Substitutions in an antibody against a Lentisphaera isopropylmalate isomerase

The surface this antibody covered ran along a strand, through a loop and onto a short helix, mixing greasy side chains with acidic ones and exposed backbone. It belonged to the large subunit of isopropylmalate isomerase from Lentisphaera, and the sequence used may be just one domain of that protein.

The target sequence: MTINFNGKAMSFDSALSIAELLAYVEVDSQRMGIALCLNLEVLPKETWDNTLLSDQDRIDLVVAAPGG

The starting antibody Fv, with its heavy-chain and light-chain variable domains: VH: EVQLQQSGAELVKPGASVKLSCTASGFSLSDYKMHWVKQRPEQGLEWIGRIGLFMDSTKYDPKFQGKATITADTSSNSAYLQLSSLTSEDTAVYYCSRLSPRFVIDYWGQGTLVTVSA VL: DIQMTQSPSSLSASLGGKVTITCKASQDISNYLAWYQHKPGKGPRLLIHYASTLQPGIPSRFSGSGSGRDYSFSISNLEPEDIATYYCLQLYGLPTFGGGTKLEIK

Computed backbone of the complex, before any changes:
């Protein structure tokens, strides 16, 4: 399975959920000011545990800067 | 086919340094976390540390901080373990391994014996 | 750090028999536990991950169970190839291994 995470292609032997990807790349999914788009559409945080990634999915993660 | 091929055995003097290699095939090392593990003669397995190139991050067990340096090279698809200021306590077999996104170490190298002898 | 207490440190059993090895974690590790077989001259071999999930290609005579802090690993119908040292590994926190169990067949 190949995905694009913040513009970087990554290839894995197995399917992943959004939550699993975020844990593996060590993003704190409980952090305030974090938003995620799956294929250019905002994906609500409550769906991350149960959203499986498909081959060629595009994931864009945005973290708001503190004080900004 | 996923494989991790480690460099050959080393015989080294106390106080020297050594650099061990682990070459991956069947996957891109830049997409996975790579781990190093130590086994002293007649002892169990000890985790040394890991590198995740995709996140530009390296982490060590506190016991190996200052002893071990883990690096990697995407052009050769290889990870490295450098051990400094060698003593008899460093005589061991060293393994590299791969952590999958399912949080399991699923593939291991064959091990490299390092012998520190005066 | 999460400490793993593995028991027993050694076992002797007969061909065709069954053995059970346990690992106890110092805290809840939410099934982030794997079991490995290790033979001299080779890298460790993954047998079971996530406490009970058998790795593809591993014979079904190997099994794992447990939750929370308490985990067990069993080999049934022991064969000569099962002579090895077995380790648990937790991956909930910084990885730590159990002390290992050396299995001999008499």
């Amino acid at each position: 399975m190949t995905i694009n995470f913040n513009g970087k292609a990554m290839s894995f032997d197995s399917a992943l959920s959004i939550a699993e990807l975020l844990a593996y790349v060590e993003v704190d999914s409980q952090r305030m000011g974090i938003a995620l788009c799956l294929n250019l559409e905002v994906l609500p945080k409550e769906t991350w545990d149960n959203t499986l990634l498909s081959d060629q999915d595009r994931i864009d993660l945005v973290v708001a800067a503190p004080g900004g | 086919e996923v494989q991790l091929q480690q460099s050959g055995a080393e015989l080294v003097k106390p106080g020297a340094s050594v650099k061990l290699s682990c070459t991956a095939s069947g996957f891109s090392l830049s997409d996975y976390k790579m781990h190093w593990v130590k086994q002293r003669p007649e002892q169990g397995l000890e985790w040394i540390g890991r590198i995740g190139l995709f996140m530009d991050s390296t982490k060590y067990d506190p016991k190996f901080q200052g002893k071990a340096t883990i690096t990697a090279d995407t052009s050769s698809n290889s990870a490295y373990l450098q051990l400094s200021s060698l003593t008899s306590e460093d005589t061991a077999v060293y393994y590299c391994s791969r952590l999958s996104p399912r949080f399991v170490i699923d593939y291991w190298g064959q091990g490299t014996l390092v012998t520190v002898s005066a | 750090d999460i400490q793993m207490t593995q028991s027993p440190s050694s076992l002797s059993a007969s061909l065709g028999g069954k053995v059970t090895i346990t690992c106890k974690a110092s805290q809840d590790i939410s099934n982030y536990l794997a079991w490995y077989q290790h033979k001299p001259g080779k890298g460790p071999r993954l047998l079971i991950h996530y406490a009970s999930t058998l790795q593809p290609g591993i014979p079904s005579r190997f099994s794992g169970s447990g939750s929370g802090r308490d985990y067990s690993f069993s080999i049934s119908n022991l064969e000569p190839e099962d002579i090895a040292t077995y380790y648990c590994l937790q991956l909930y926190g910084l990885p730590t291994f159990g002390g290992g169990t050396k299995l001999e067949i008499k």

All structures and effects on binding here came from computer prediction, with nothing measured in a laboratory. Residues are numbered sequentially along each chain, not by an antibody scheme.

In the starting model, heavy-chain loops reached the target's Met10, Ser11 and Phe12 on the strand, Asp13 and Leu16 in the loop, Glu20, Ala23, Tyr24 and Val25 on the helix, and Glu26 just beyond. Each mutant was compared with its parent, the best design up to that point.

With heavy-chain Tyr32Gln and Phe103Trp, the interface was predicted to be less stable than the parent's. Tyr32, in CDR-H1, had packed on the target's Phe12 and hydrogen-bonded to the Asp13 backbone, while Phe103, in CDR-H3, had lain against the target's Ala23 and Tyr24. Glutamine lacks a ring and tryptophan needs more room, so either could have spoiled the fit, but the mutant could not be placed reliably.

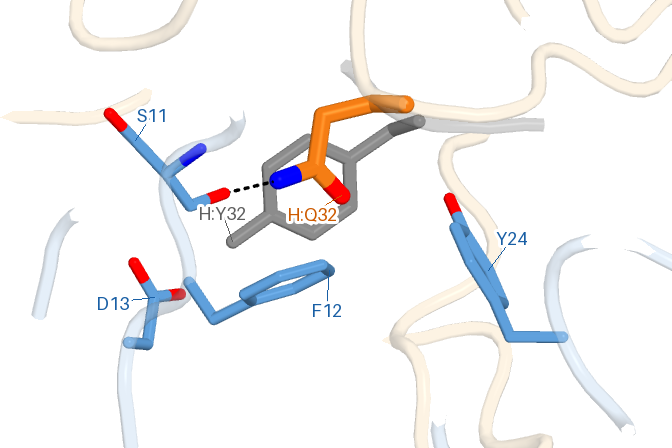
Heavy-chain Tyr32Gln near the target's Phe12 and Asp13, with the old side chain in gray, the new one in orange and target residues in blue. Only one of the repeated predictions is pictured each time, with dashes for its possible hydrogen bonds; a bond that most other predictions lack is treated as absent in the text.

Next came heavy-chain Met55His and Pro101Met, giving a much looser predicted binder than the parent. Met55, in CDR-H2, had rested on the target's Glu26, and Pro101, in CDR-H3, had nestled among the target's Phe12, Leu16 and Tyr24. No trustworthy pose emerged. Proline is compact and stiffens a loop, properties that a long, flexible methionine would not supply.

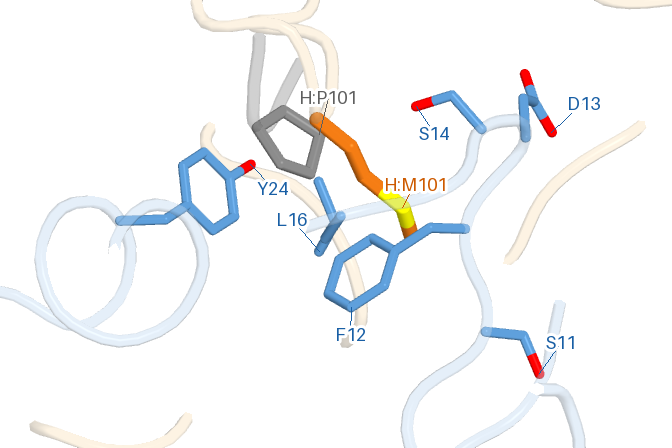
Heavy-chain Pro101Met, laid onto the parent's pose, near the target's Phe12, Leu16 and Tyr24.

Heavy-chain Arg98Tyr with Pro101Ala probably left the antibody binding less tightly, according to the model. Tyrosine could not reproduce the salt bridge from CDR-H3 Arg98 to the target's Asp13, and alanine offered less surface than proline to the target's hydrophobic cluster. Both explanations were inferences, since the mutant's position was uncertain.

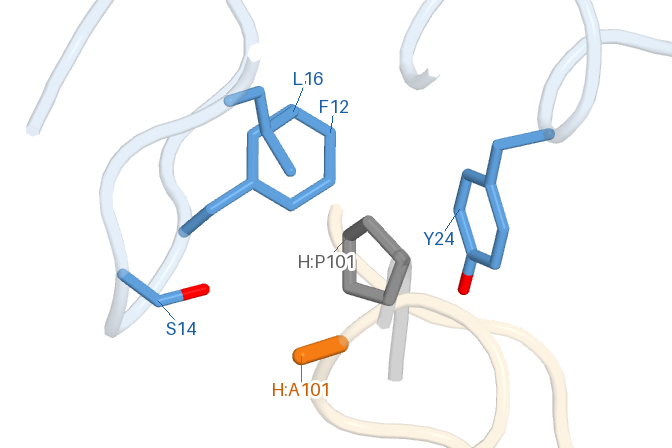
Heavy-chain Pro101Ala, laid onto the parent's pose, near the target's Phe12, Leu16 and Tyr24.

Heavy-chain Tyr32Phe and Phe103Tyr made the antibody far inferior to the parent in predicted binding. One substitution removed a hydroxyl beside the target's Asp13, and the other added one by the target's Ala23 and Tyr24. The first may have cost a hydrogen bond and the second crowded the helix, though there was no dependable structure to check.

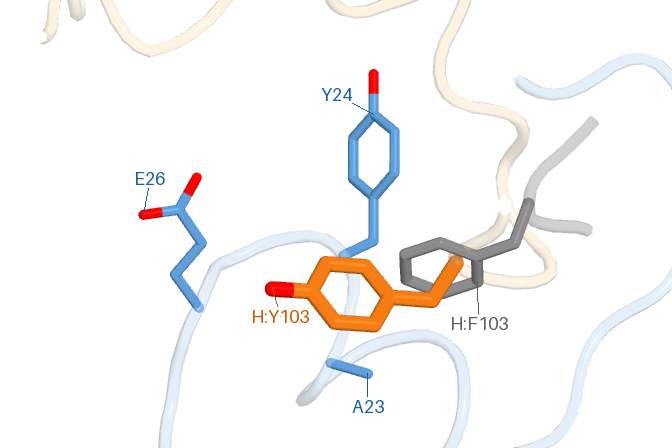
Heavy-chain Phe103Tyr beside the target's Ala23, Tyr24 and Glu26.

Heavy-chain Tyr32His together with Phe103Trp was computed to be a much poorer binder than the parent, and its pose was unresolved. Histidine kept a ring to face the target's Phe12, but had less reach than tyrosine toward Asp13. Glutamine had done less harm alongside the same tryptophan, so a ring alone did not seem sufficient at heavy-chain position 32.

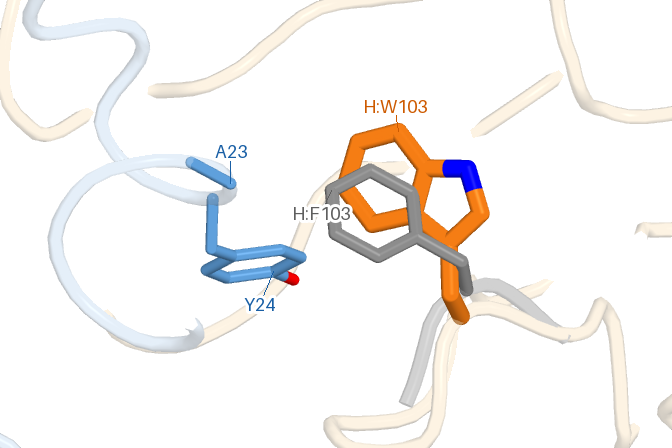
Heavy-chain Phe103Trp, laid onto the parent's pose, beside the target's Ala23 and Tyr24.

For heavy-chain Asp31Tyr and Phe54Leu, the predicted verdict was a large loss. Asp31, in CDR-H1, had touched the target's Met10 and hydrogen-bonded to the Ser11 backbone. Phe54, in CDR-H2, had spanned the target's Met10, Tyr24 and Val25. The model settled on no clear arrangement, perhaps because tyrosine was too bulky against the strand or leucine too small for the patch.

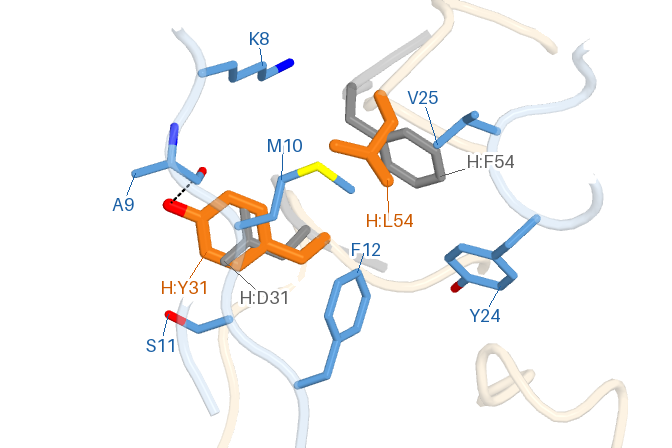
Heavy-chain Asp31Tyr and Phe54Leu near the target's Met10, Ser11, Tyr24 and Val25.

After heavy-chain Lys33Arg and Pro101Phe, the modelled interface was far less stable, with no convincing pose. Lys33, in CDR-H1, had packed and hydrogen-bonded against the target's Tyr24 and formed a salt bridge with Glu26. Arginine kept the charge but changed the geometry, while phenylalanine may have overfilled the space that proline had occupied.

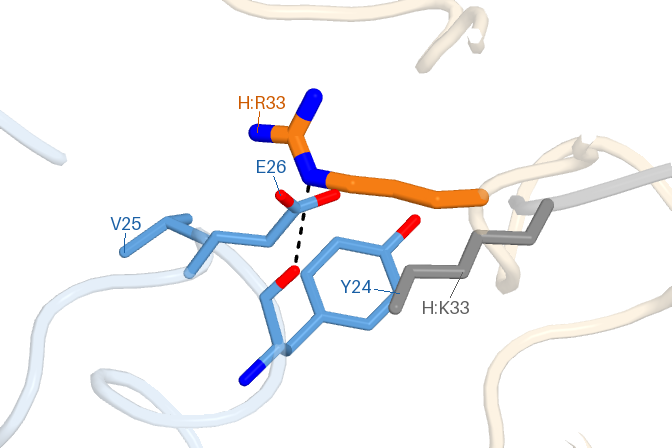
Heavy-chain Lys33Arg beside the target's Tyr24, Val25 and Glu26.

The following mutant combined heavy-chain Phe54Leu and Pro101Phe, and was expected to bind much more loosely than the parent. Both original residues had packed on the target's Tyr24. The replacements were still hydrophobic, yet the complex could not be modelled with confidence, suggesting that shape mattered as well as greasiness.

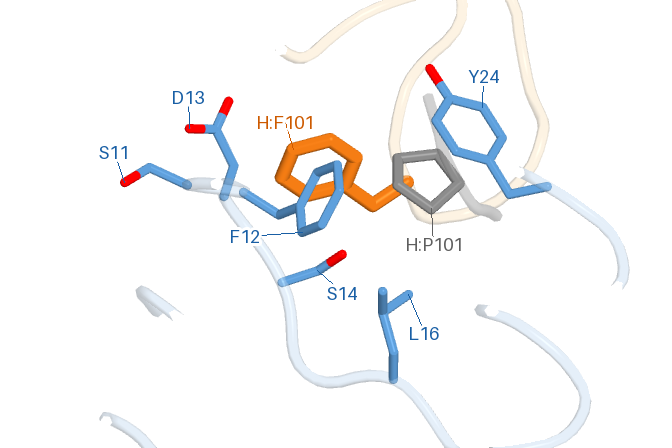
Heavy-chain Pro101Phe, laid onto the parent's pose, near the target's Phe12, Leu16 and Tyr24.

Heavy-chain Phe54Ile and Arg98Phe probably weakened binding greatly, by the model's estimate. A branched side chain replaced the flat ring over the target's Met10, Tyr24 and Val25, and the target's Asp13 lost its positive partner. Without a reliable pose, the two effects could not be separated.

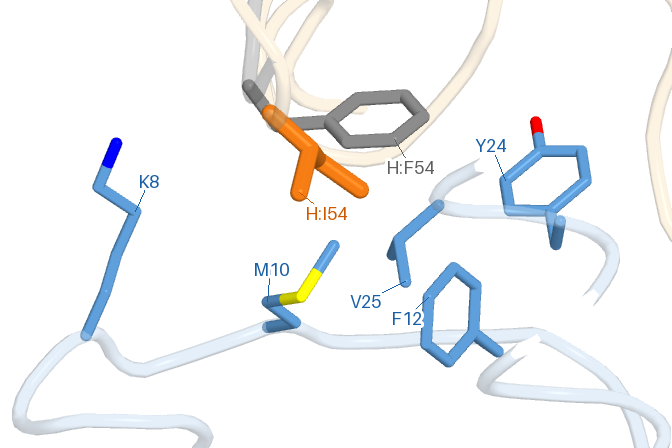
Heavy-chain Phe54Ile, laid onto the parent's pose, near the target's Met10, Tyr24 and Val25.

Heavy-chain Ser100Asn and Arg102His, both in CDR-H3, made the antibody superior to the parent in predicted binding. Asn100 only grazed the target's Tyr24, as serine had. Arg102 had formed a salt bridge with the target's Glu20, whereas His102 hydrogen-bonded to Glu20, Ser14 and the Ala15 backbone. That network plausibly outweighed both the lost bridge and a new, close approach of like charges between heavy-chain Asp106 and the target's Asp13. Neither substitution was tested alone, and both passed into the new parent.

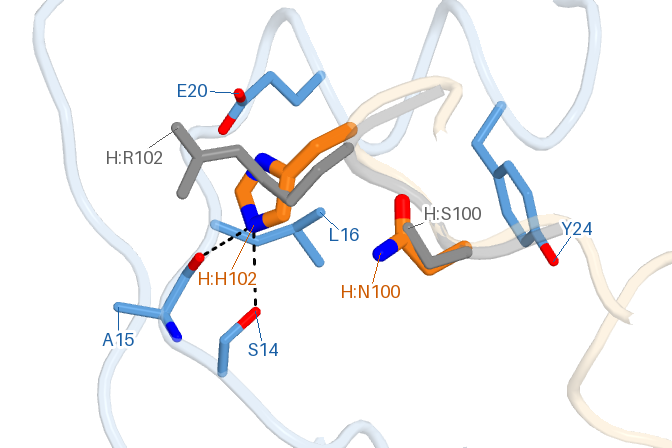
Heavy-chain Arg102His and Ser100Asn near the target's Ser14, Ala15, Glu20 and Tyr24.

Heavy-chain Asn100Gln with Phe103Tyr gave a far poorer predicted binder than this parent, and no well-defined complex. Asn100 had hardly met the target, whereas Phe103 had packed on its Ala23 and Tyr24. This was another setback involving tyrosine at heavy-chain position 103, hinting that a hydroxyl was unwelcome there, although the longer glutamine could also have disturbed the loop.

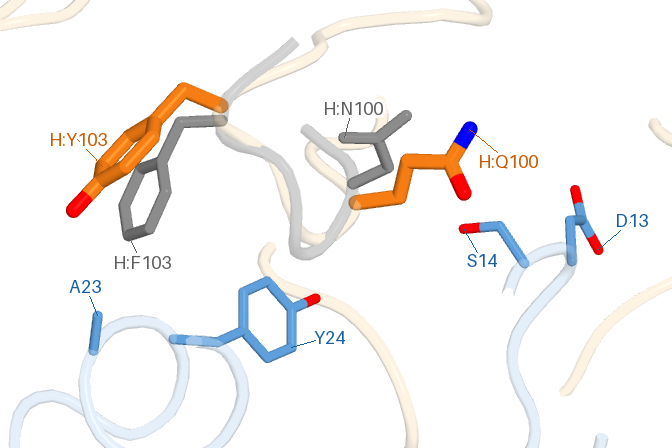
Heavy-chain Phe103Tyr and Asn100Gln with the target's Asp13, Ser14, Ala23 and Tyr24.

For heavy-chain Arg50Tyr and Met55Leu, both in CDR-H2, the computed verdict was roughly neutral. Tyr50 replaced a salt bridge to the target's Glu26 with a hydrogen bond, and Leu55 packed on the target's Val25 and Glu26 as methionine had in the parent. Each apparently covered its predecessor's job, but neither was carried forward.

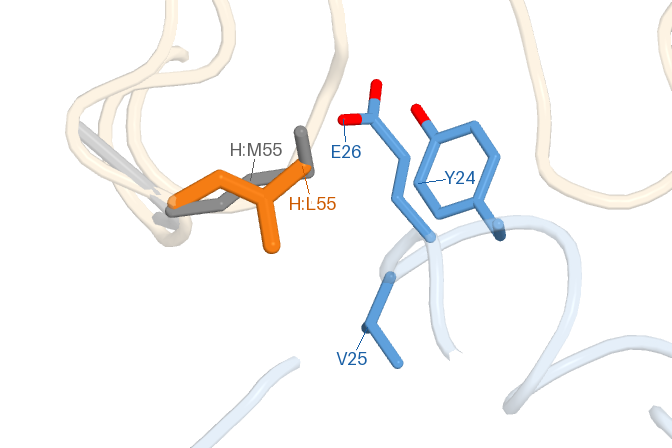
Heavy-chain Met55Leu beside the target's Tyr24, Val25 and Glu26.

With heavy-chain Ser28Thr and Asp31Ser in CDR-H1, the interface was predicted to be more stable. Thr28 brushed the target's Ser11, where serine had made no lasting contact. Ser31 kept aspartate's packing on the target's Met10 and its hydrogen bond to the Ser11 backbone, and also packed on Ser11. The close approach of heavy-chain Asp106 to the target's Asp13 disappeared. A small, neutral side chain may have sat more comfortably against the strand, though the credit belonged to the pair, and both were kept.

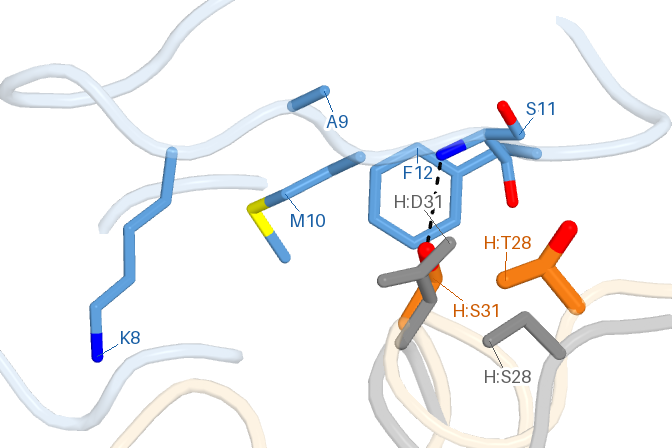
Heavy-chain Asp31Ser and Ser28Thr along the target's strand from Lys8 to Phe12.

Then came heavy-chain Gly52Leu and Met55Thr in CDR-H2, producing a tighter predicted binder than the parent. Glycine had offered no steady contact, but Leu52 packed on the target's Val25. Thr55 stayed on Val25 while giving up methionine's contact with Glu26. Heavy-chain Phe54 moved from the target's Tyr24 and Val25 to its Phe5 and Lys8, and heavy-chain Phe103 let go of Tyr24. Leucine seemingly took over Val25 and let the Phe54 ring reach further across the strands. This mutant became the parent.

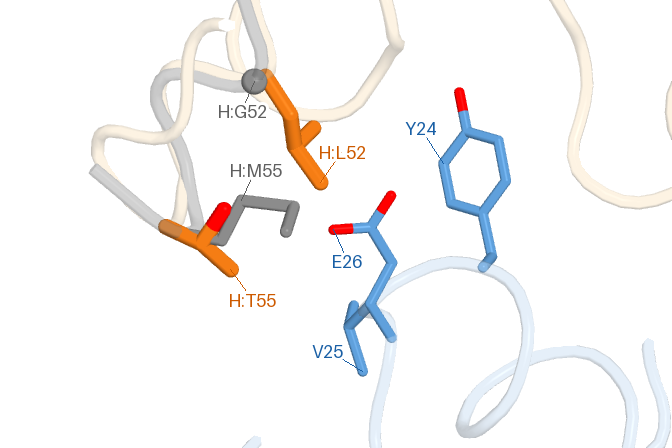
Heavy-chain Met55Thr and Gly52Leu near the target's Tyr24, Val25 and Glu26.

In the model, heavy-chain Leu52Thr and Phe103Ile left the antibody binding far less tightly. Thr52 lost hold of the target's Val25, and Ile103 lost the target's Ala23, presumably because both were too short. Heavy-chain Thr55 also left Val25, and Phe54 retreated from the target's Phe5 and Lys8 to Tyr24 and Val25. A new backbone hydrogen bond from heavy-chain Ser31 to the target's Tyr24 evidently did not compensate.

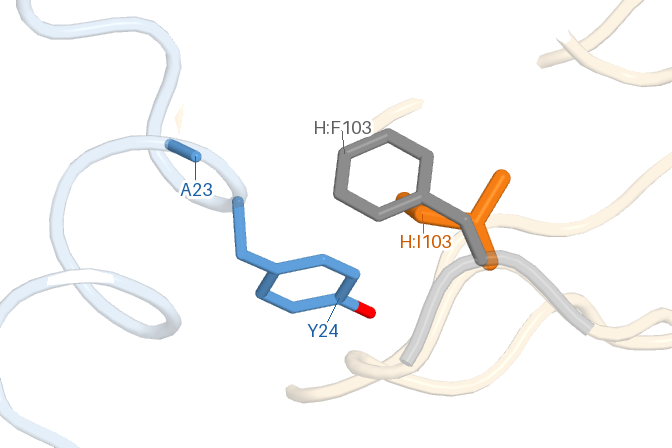
Heavy-chain Phe103Ile beside the target's Ala23 and Tyr24.

Heavy-chain Leu99Arg and Pro101Asp made the antibody far inferior to the parent in expected binding. Leu99, in CDR-H3, had hydrogen-bonded through its backbone to the target's Tyr24, and Pro101 had sat among the target's Phe12, Leu16 and Tyr24. No credible pose was found, but burying charge in that hydrophobic cluster would probably be costly.

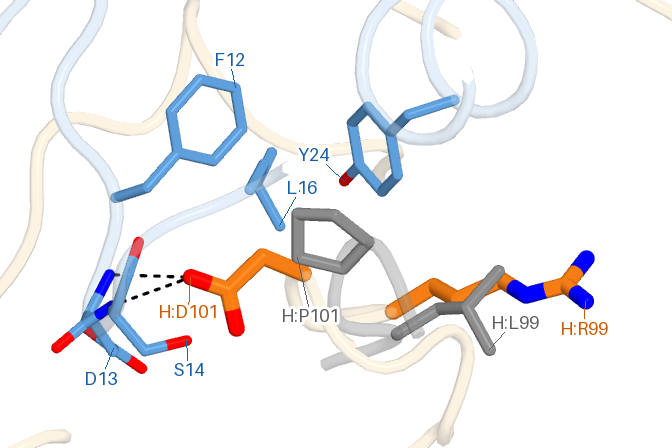
Heavy-chain Pro101Asp and Leu99Arg near the target's Phe12, Asp13, Leu16 and Tyr24.

Heavy-chain Ser31Arg with Phe54Leu was predicted to be a much poorer binder, and its placement was unclear. Arginine put a long side chain where serine had fitted against the target's Met10 and Ser11. Leucine removed the ring that had covered the target's Phe5, Lys8 and Met10. Either could have loosened the grip on the strands.

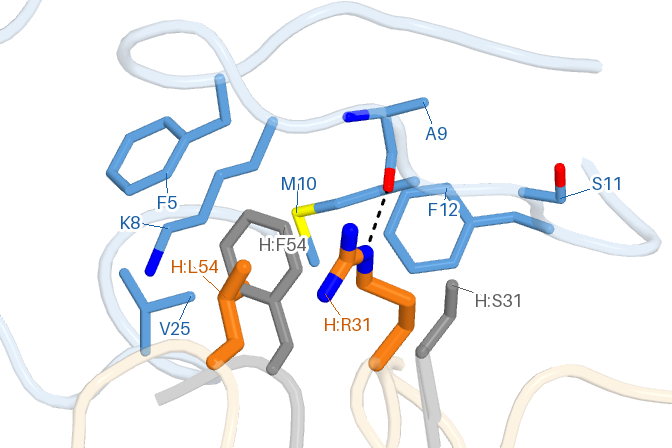
Heavy-chain Phe54Leu and Ser31Arg near the target's Phe5, Lys8, Met10 and Ser11.

For heavy-chain Leu52Ala and Lys59Arg, the predicted verdict was a loss. Ala52 no longer reached the target's Val25, and Arg59, in CDR-H2, only skimmed the target's Glu26, with which lysine had formed a salt bridge. Heavy-chain Phe103 regained the target's Tyr24, and Phe54 again abandoned the target's Phe5 and Lys8 for Tyr24 and Val25. That ring had now taken this position with glycine, threonine and alanine at heavy-chain 52, suggesting that leucine's bulk was what redirected it.

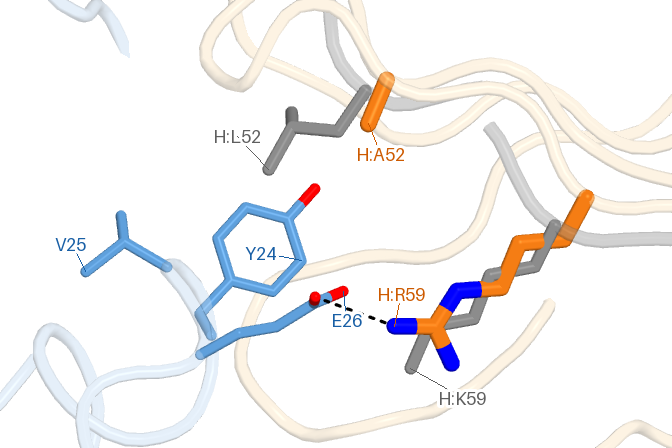
Heavy-chain Leu52Ala and Lys59Arg near the target's Tyr24, Val25 and Glu26.

The best design overall carried heavy-chain Ser28Thr, Asp31Ser, Gly52Leu, Met55Thr, Ser100Asn and Arg102His, with the light-chain sequence unchanged. Its predicted binding was far better than the starting antibody's, and its interface was modelled with confidence.

Its sequence: VH: EVQLQQSGAELVKPGASVKLSCTASGFTLSSYKMHWVKQRPEQGLEWIGRILLFTDSTKYDPKFQGKATITADTSSNSAYLQLSSLTSEDTAVYYCSRLNPHFVIDYWGQGTLVTVSA VL: DIQMTQSPSSLSASLGGKVTITCKASQDISNYLAWYQHKPGKGPRLLIHYASTLQPGIPSRFSGSGSGRDYSFSISNLEPEDIATYYCLQLYGLPTFGGGTKLEIK

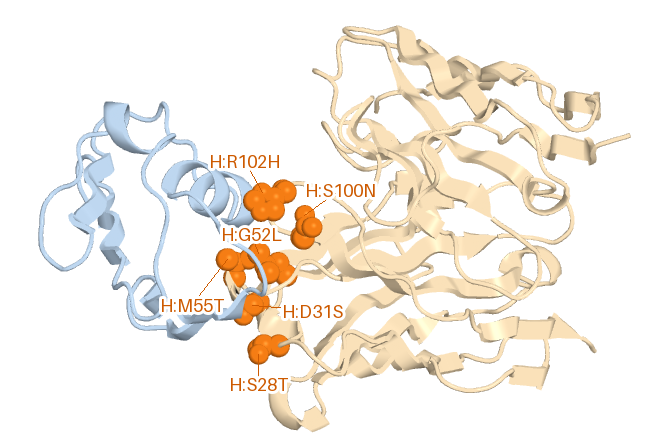
The whole final complex, with the target in pale blue, the antibody in pale orange and the side chains that differ from the start as orange spheres.

The predictions favored a heavy-chain interface with closely fitted hydrophobic residues: Pro101 among the target's Phe12, Leu16 and Tyr24, Phe103 on its Ala23, Tyr32 on its Phe12, and Phe54 across its Phe5, Lys8 and Met10. The target's Val25 suited heavy-chain Leu52, with Thr55 alongside.

Around that core, they favored a small hydrogen-bonding side chain at heavy-chain 31 for the target's strand, and histidine at 102 for its Ser14, Ala15 and Glu20. Heavy-chain Arg98 paired with the target's Asp13. Heavy-chain Lys33 and the Leu99 backbone held the target's Tyr24, while Lys33, Arg50 and Lys59 surrounded its Glu26, although a hydrogen-bonding tyrosine seemed acceptable at 50.

Since substitutions always came in pairs, the warnings for single positions remained tentative. The predictions argued against bulk at heavy-chain 31, shrinking Leu52, replacing Pro101 or removing the charge of Arg98, and against exchanging the rings at 32, 54 and 103, even for close chemical relatives.